The target was UDP-N-acetylmuramoyl-L-alanyl-D-glutamate synthetase from Bacilli, an enzyme of cell wall synthesis, possibly represented here by a single domain. Its site comprised an exposed strand edge and the neighbouring helices.

Target sequence: MLSTFSGVEHRLQFVKEVEGRRFYNDSKATNILASQKALEAFEQPIVLLAGGLDRGNDFDDLIPSLKNVKALIAFGQTKEKLAKAANQAGVKTVLFANLMEDAVDLAFKHSNKEDVVLLSPACASWDQYKTFEERGKRFVEAVQSL

Starting 68-residue minibinder: QSVEEEVEEYFDRAKRLVERDMPNVRVRRGKRIREGENTVAIPYYFEYYDESGRLIREDPRILIVVNQ

The binder's fourth strand paired with the target's Lys92 to Phe96, while its first helix lay against the target helix spanning Lys79 to Gln88. All structures and binding outcomes were computed, not measured. Each round was compared with the parent sequence, the best design up to that point. Below, changed residues belong to the binder and their contact partners to the target.

Round 1 combined Pro60→Leu and Leu63→Ile in the fourth strand. Pro60 had grazed Lys92, and Leu63 had packed against Val94 and Phe96. According to the prediction, the pair made the binder far worse at holding the target. No reliable pose emerged, so neither change could be singled out.

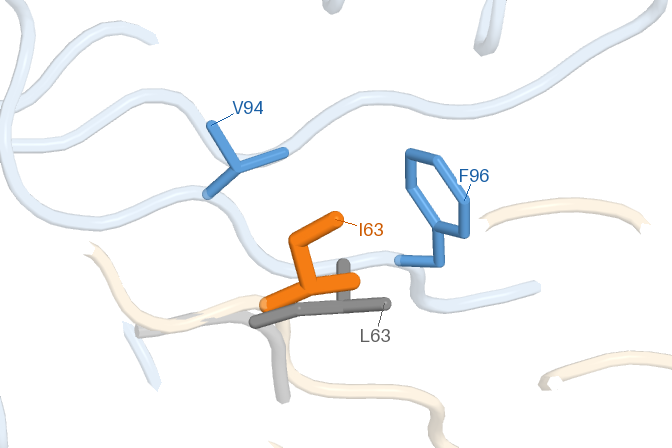
Leu63→Ile overlaid on the parent pose near target Val94 and Phe96, with the old side chain gray, the new one orange and target residues blue. Throughout, dashed lines are the polar contacts of just the one model drawn; only those that persist from model to model count as bonds in the text.

Round 2 paired Leu63→Ile with Val66→Phe. Besides the leucine's contacts with Val94 and Phe96, this involved a valine that had made a backbone hydrogen bond with Phe96 and touched Leu106. The variant was expected to fall far behind the parent sequence. Its placement was again uncertain, although the bulky ring may have crowded the strand pairing.

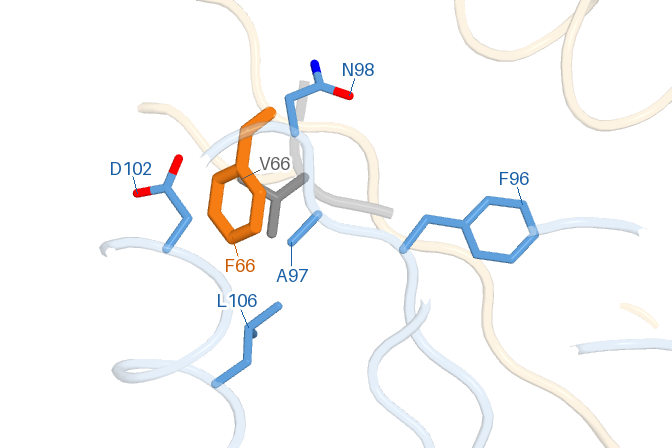
Val66→Phe with target Phe96, Asp102 and Leu106.

Round 3 introduced Val66→Ala, at that same strand position, and Gln68→Asn at the C-terminus, where glutamine had touched Leu99 and hydrogen-bonded to Asp102. Predicted binding improved greatly, and both changes were kept. Ala66 retained the backbone bond and packed against Ala97, while Asn68 only brushed Asn98 and Asp102. The shorter side chains perhaps let the strand's end settle more comfortably.

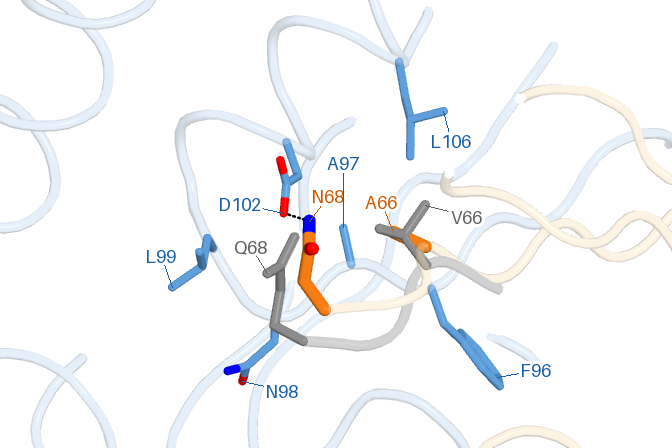
Val66→Ala and Gln68→Asn with target Phe96, Ala97, Asn98 and Asp102.

Round 4 made Asp21→Gly, at a helix position barely reaching Lys84, and Leu63→Arg, at the contact with Val94 and Phe96. This variant was modelled to bind far less tightly and could not be placed with confidence. A charge would plausibly suit that hydrophobic patch poorly, and glycine may also have loosened the helix.

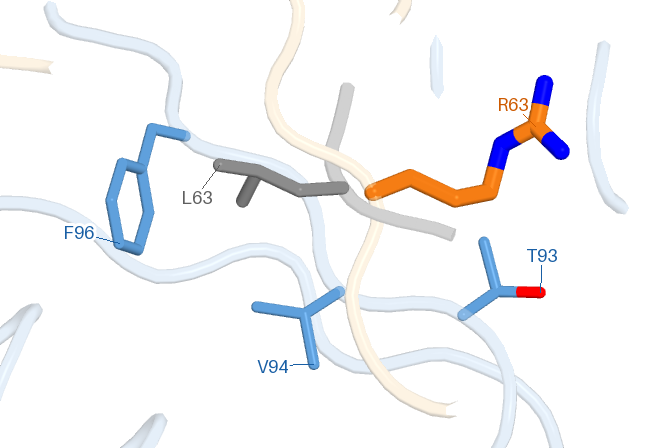
Leu63→Arg overlaid on the parent pose near target Thr93, Val94 and Phe96.

Round 5 tried Tyr10→Ile and Ala66→Asn. The helix tyrosine had covered Glu80, Ala83 and Phe96, and the alanine had bonded with Phe96 and touched Ala97. The model suggested that the pair severely hindered recognition. Ile10 reached only Phe96, Asn66 kept its backbone bond but leaned on Asp102, and the binder's Glu6 lost its salt bridge to Lys79. Reduced coverage of the target helix may have contributed, despite new packing further along it.

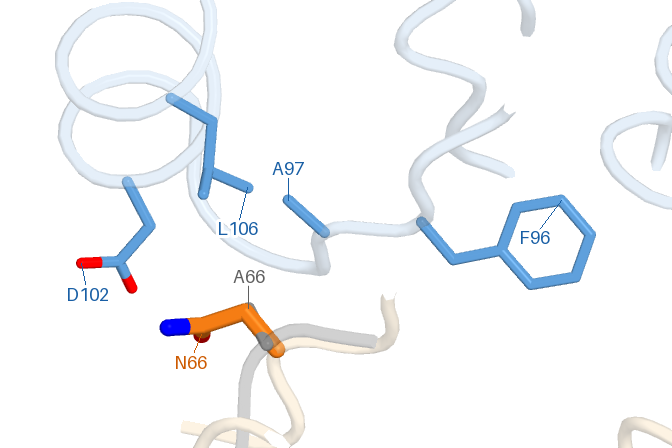
Ala66→Asn with target Phe96, Ala97 and Asp102.

Round 6 replaced the same tyrosine through Tyr10→Ser and added Ala14→Ile one turn along, where alanine had made no steady contact. Together they strengthened predicted binding and entered the parent sequence. Ser10 hydrogen-bonded to Glu80, while Ile14 took over the packing on Glu80, Ala83 and Phe96. Unlike in round 5, the tyrosine's footprint was refilled, which probably helped offset the loss of salt bridges to target Lys79 and Lys92.

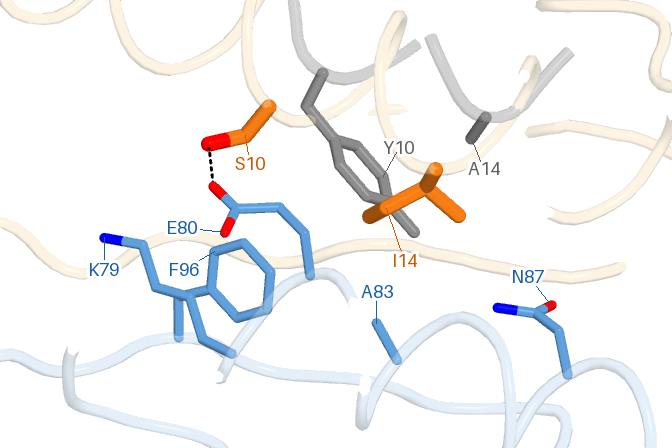
Tyr10→Ser and Ala14→Ile with target Glu80, Ala83 and Phe96.

Round 7 combined Met22→Ala, at a loop residue resting on Gln88, with Pro60→Tyr, at the slight contact with Lys92. The prediction was a much poorer hold on the target. Ala22 made no steady contact, Tyr60 still barely reached Lys92, and the binder's Arg61 lost a hydrogen bond to Asn87. Both the methionine's reach and the proline's rigidity may have mattered.

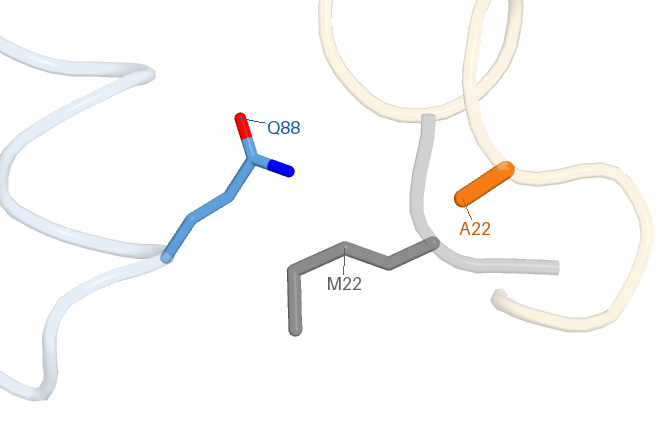
Met22→Ala with target Gln88.

Round 8 made Val18→Ile and Asn68→Gln. The helix valine had touched Lys84, and the asparagine had by then been hydrogen-bonding to Asp102. The variant was expected to come out about level and was not carried forward. Ile18 added contact with Asn87, while Gln68 bonded instead to Asn98 and the Phe96 backbone, apparently an even exchange overall.

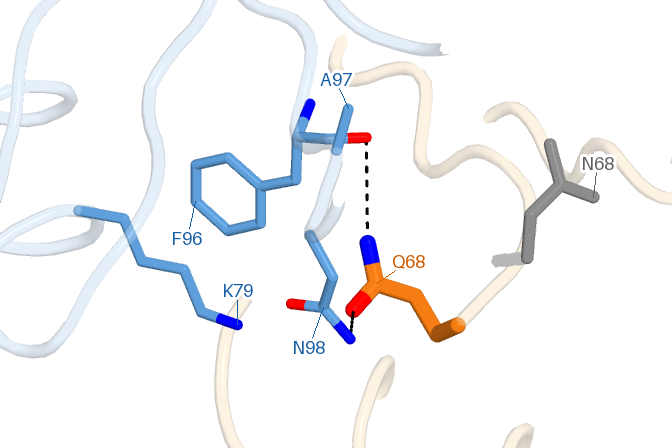
Asn68→Gln with target Phe96 and Asn98, the parent overlaid on the variant's pose.

Round 9 introduced Arg13→Asn and Leu17→Trp in the helix. Arginine had packed and formed a salt bridge with Glu80, and leucine had lain against Lys84. Computed binding worsened. Asn13 hydrogen-bonded to Glu80 and Trp17 spread over Glu80, Lys81 and Lys84, but the binder's Ile14 and Val18 lost packing. The large ring may have propped the helices apart.

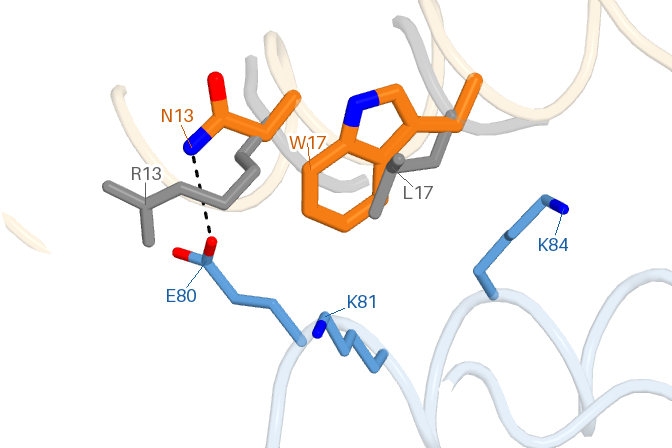
Arg13→Asn and Leu17→Trp with target Glu80, Lys81 and Lys84.

Round 10 made Ser10→Glu and Tyr44→Glu. Serine had hydrogen-bonded to Glu80, and the third-strand tyrosine had both bonded to and packed against Asn87. The variant was predicted to bind far less tightly, with no dependable pose. Repulsion from target Glu80 and loss of the ring against Asn87 were both plausible causes.

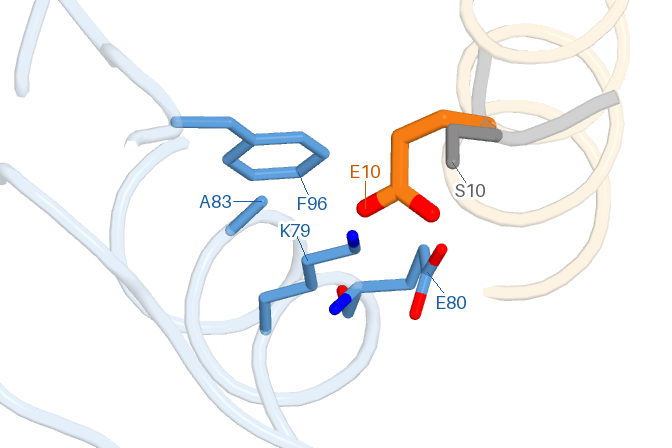
Ser10→Glu overlaid on the parent pose near target Lys79, Glu80 and Ala83.

Round 11 paired Arg13→Thr, at the salt bridge to Glu80, with Val18→Leu, at the contact with Lys84. The model suggested enhanced recognition, and both changes were adopted. Thr13 packed on Glu80, Leu18 reached Lys84 and Asn87, and the binder's Glu6 regained its bridge to Lys79. A better overall fit between the helices seemed likely, since Ile18 had reached the same partners in round 8 without a net gain. The arginine's bridge appeared dispensable.

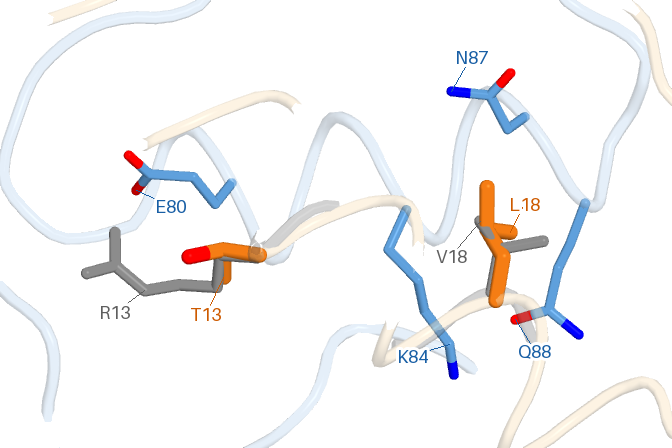
Arg13→Thr and Val18→Leu with target Glu80, Lys84 and Asn87.

Round 12 tried Glu35→Leu, at a second-strand position without steady target contact, and Tyr44→Phe, at the partner of Asn87. Predicted binding was essentially unchanged, and the parent sequence stood. Leu35 stayed clear of the target, while Phe44 kept the packing without the hydrogen bond, suggesting that the ring mattered more than its hydroxyl.

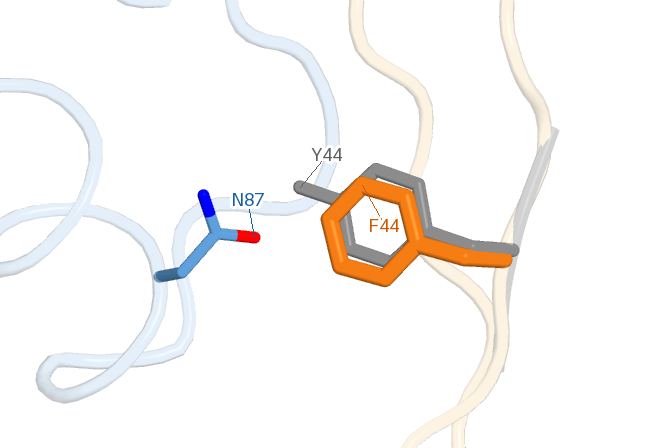
Tyr44→Phe with target Asn87.

Round 13 combined Pro60→Glu and Asn68→Glu. Proline had skimmed Lys92, and asparagine had packed and hydrogen-bonded with Asp102. By the prediction, the binder held the target less well. Glu60 formed no salt bridge with Lys92, Glu68 barely touched Asn98, and the binder's Asn67 lost its packing there. Target Asp102 probably repelled the new terminal glutamate.

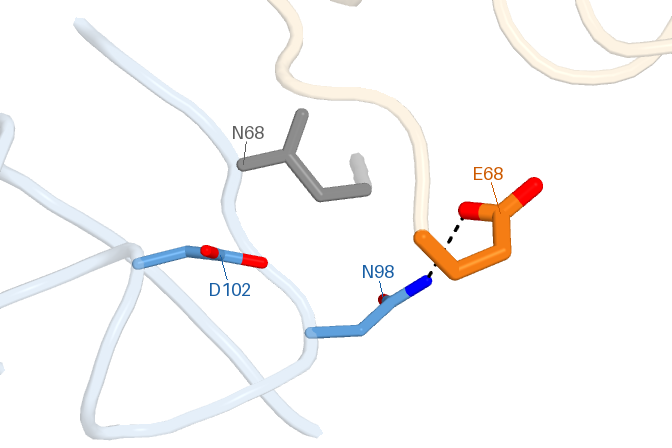
Asn68→Glu with target Asn98 and Asp102.

Round 14 brought together Leu63→Ile, at the contact with Val94 and Phe96, and Asn68→Gln, at the hydrogen bond to Asp102. The variant was expected to trail the parent sequence by a wide margin. Ile63 touched only Phe96, and Gln68 packed on Asp102 without bonding. Thinner contact at both places may have been responsible.

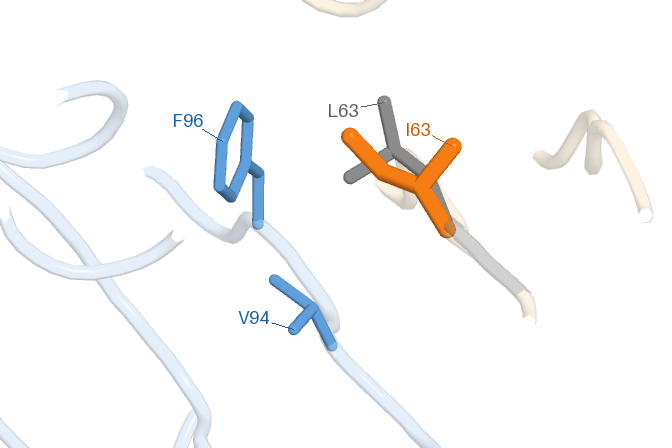
Leu63→Ile with target Val94 and Phe96.

Round 15 made Phe46→Ser and Ile64→Leu. The third-strand phenylalanine had rested on Asn87, while isoleucine had touched Leu95 and made backbone bonds with Val94 and Phe96. Computed binding worsened sharply. Ser46 hydrogen-bonded to Asn87, and Leu64 packed on Leu106 but lost the Val94 bond. The binder's Ile62 also lost its backbone bond to Lys92, suggesting that the paired strands had partly unzipped.

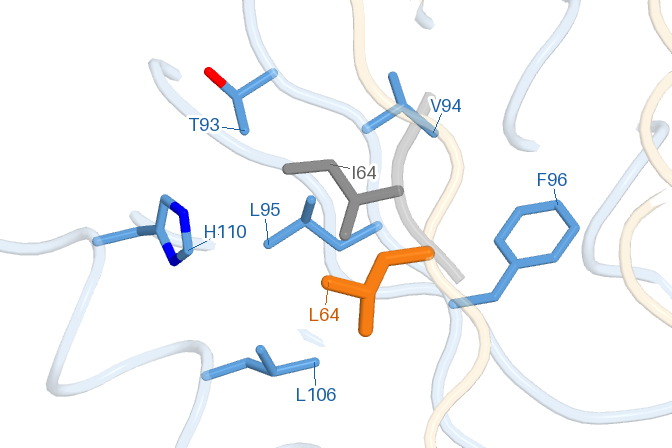
Ile64→Leu with target Val94, Leu95, Phe96 and Leu106.

Round 16 introduced Ile14→Leu, where isoleucine had packed on Glu80 and Ala83, and Asp59→Tyr, where aspartate no longer made steady contact. The variant was modelled to bind less tightly. Tyr59 found no partner, Leu14 shifted to Ala83 and Lys84, and the binder's Ser10 and Leu17 lost packing on Glu80 and Lys84, respectively. The different branching may have disturbed the fit between helices.

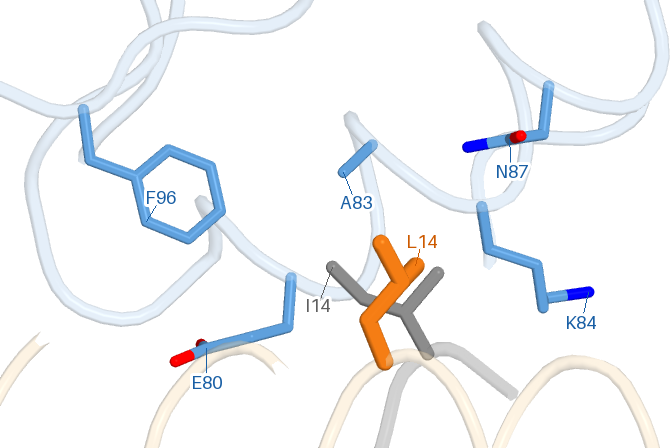
Ile14→Leu with target Glu80, Ala83 and Lys84.

Round 17 paired Leu63→Ile with Ala66→Leu. Leucine had covered Val94 and Phe96, and alanine had bonded with Phe96 and touched Leu106. The model suggested little effect on recognition, and the parent sequence was retained. Ile63 again missed Val94, but Leu66 kept the backbone bond and packed on both Asp102 and Leu106. That extra packing may have compensated, so position 66 did not simply require a small residue.

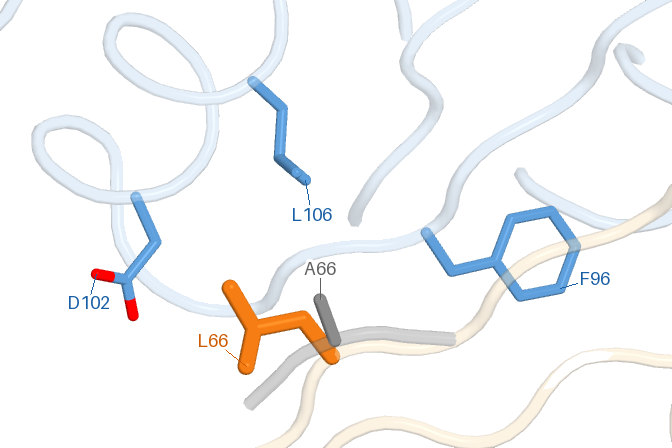
Ala66→Leu with target Phe96, Asp102 and Leu106.

The best design was that of round 11, carrying Tyr10→Ser, Arg13→Thr, Ala14→Ile, Val18→Leu, Val66→Ala and Gln68→Asn. It was predicted to bind far better than the starting design, through a confidently modelled interface.

Final sequence: QSVEEEVEESFDTIKRLLERDMPNVRVRRGKRIREGENTVAIPYYFEYYDESGRLIREDPRILIVANN

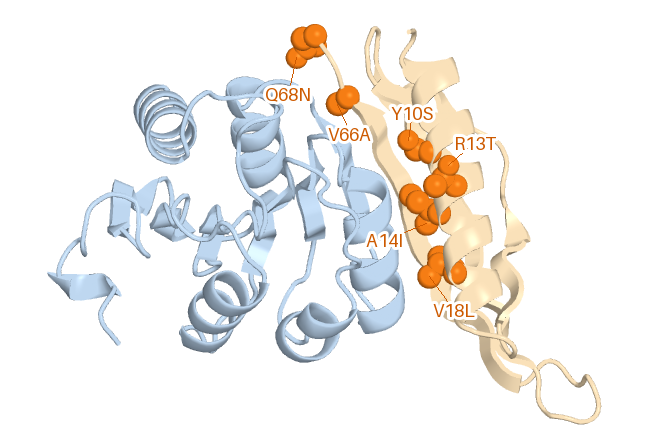
The final complex, with the target pale blue, the binder pale orange and side chains differing from the start as orange spheres.

Because changes always came in pairs, individual preferences remained inferences. The predictions favored a binder strand with backbone bonds from positions 62, 64 and 66 to target Lys92, Val94 and Phe96. Along it they favored Leu63 over the hydrophobic Val94 and Phe96, Ile64 against Leu95, alanine or possibly leucine at 66, and a neutral Asn68 beside Asp102. Against the target helix they favored small polar Ser10 and Thr13 at Glu80, aliphatic Ile14, Leu17 and Leu18 across Glu80 to Asn87, Met22 on Gln88, and aromatic rings at 44 and 46 against Asn87. They disfavored variants that placed acids near target Glu80 or Asp102, arginine at binder position 63 or large rings at 17 or 66, as well as those that replaced Pro60 or shortened the strand pairing.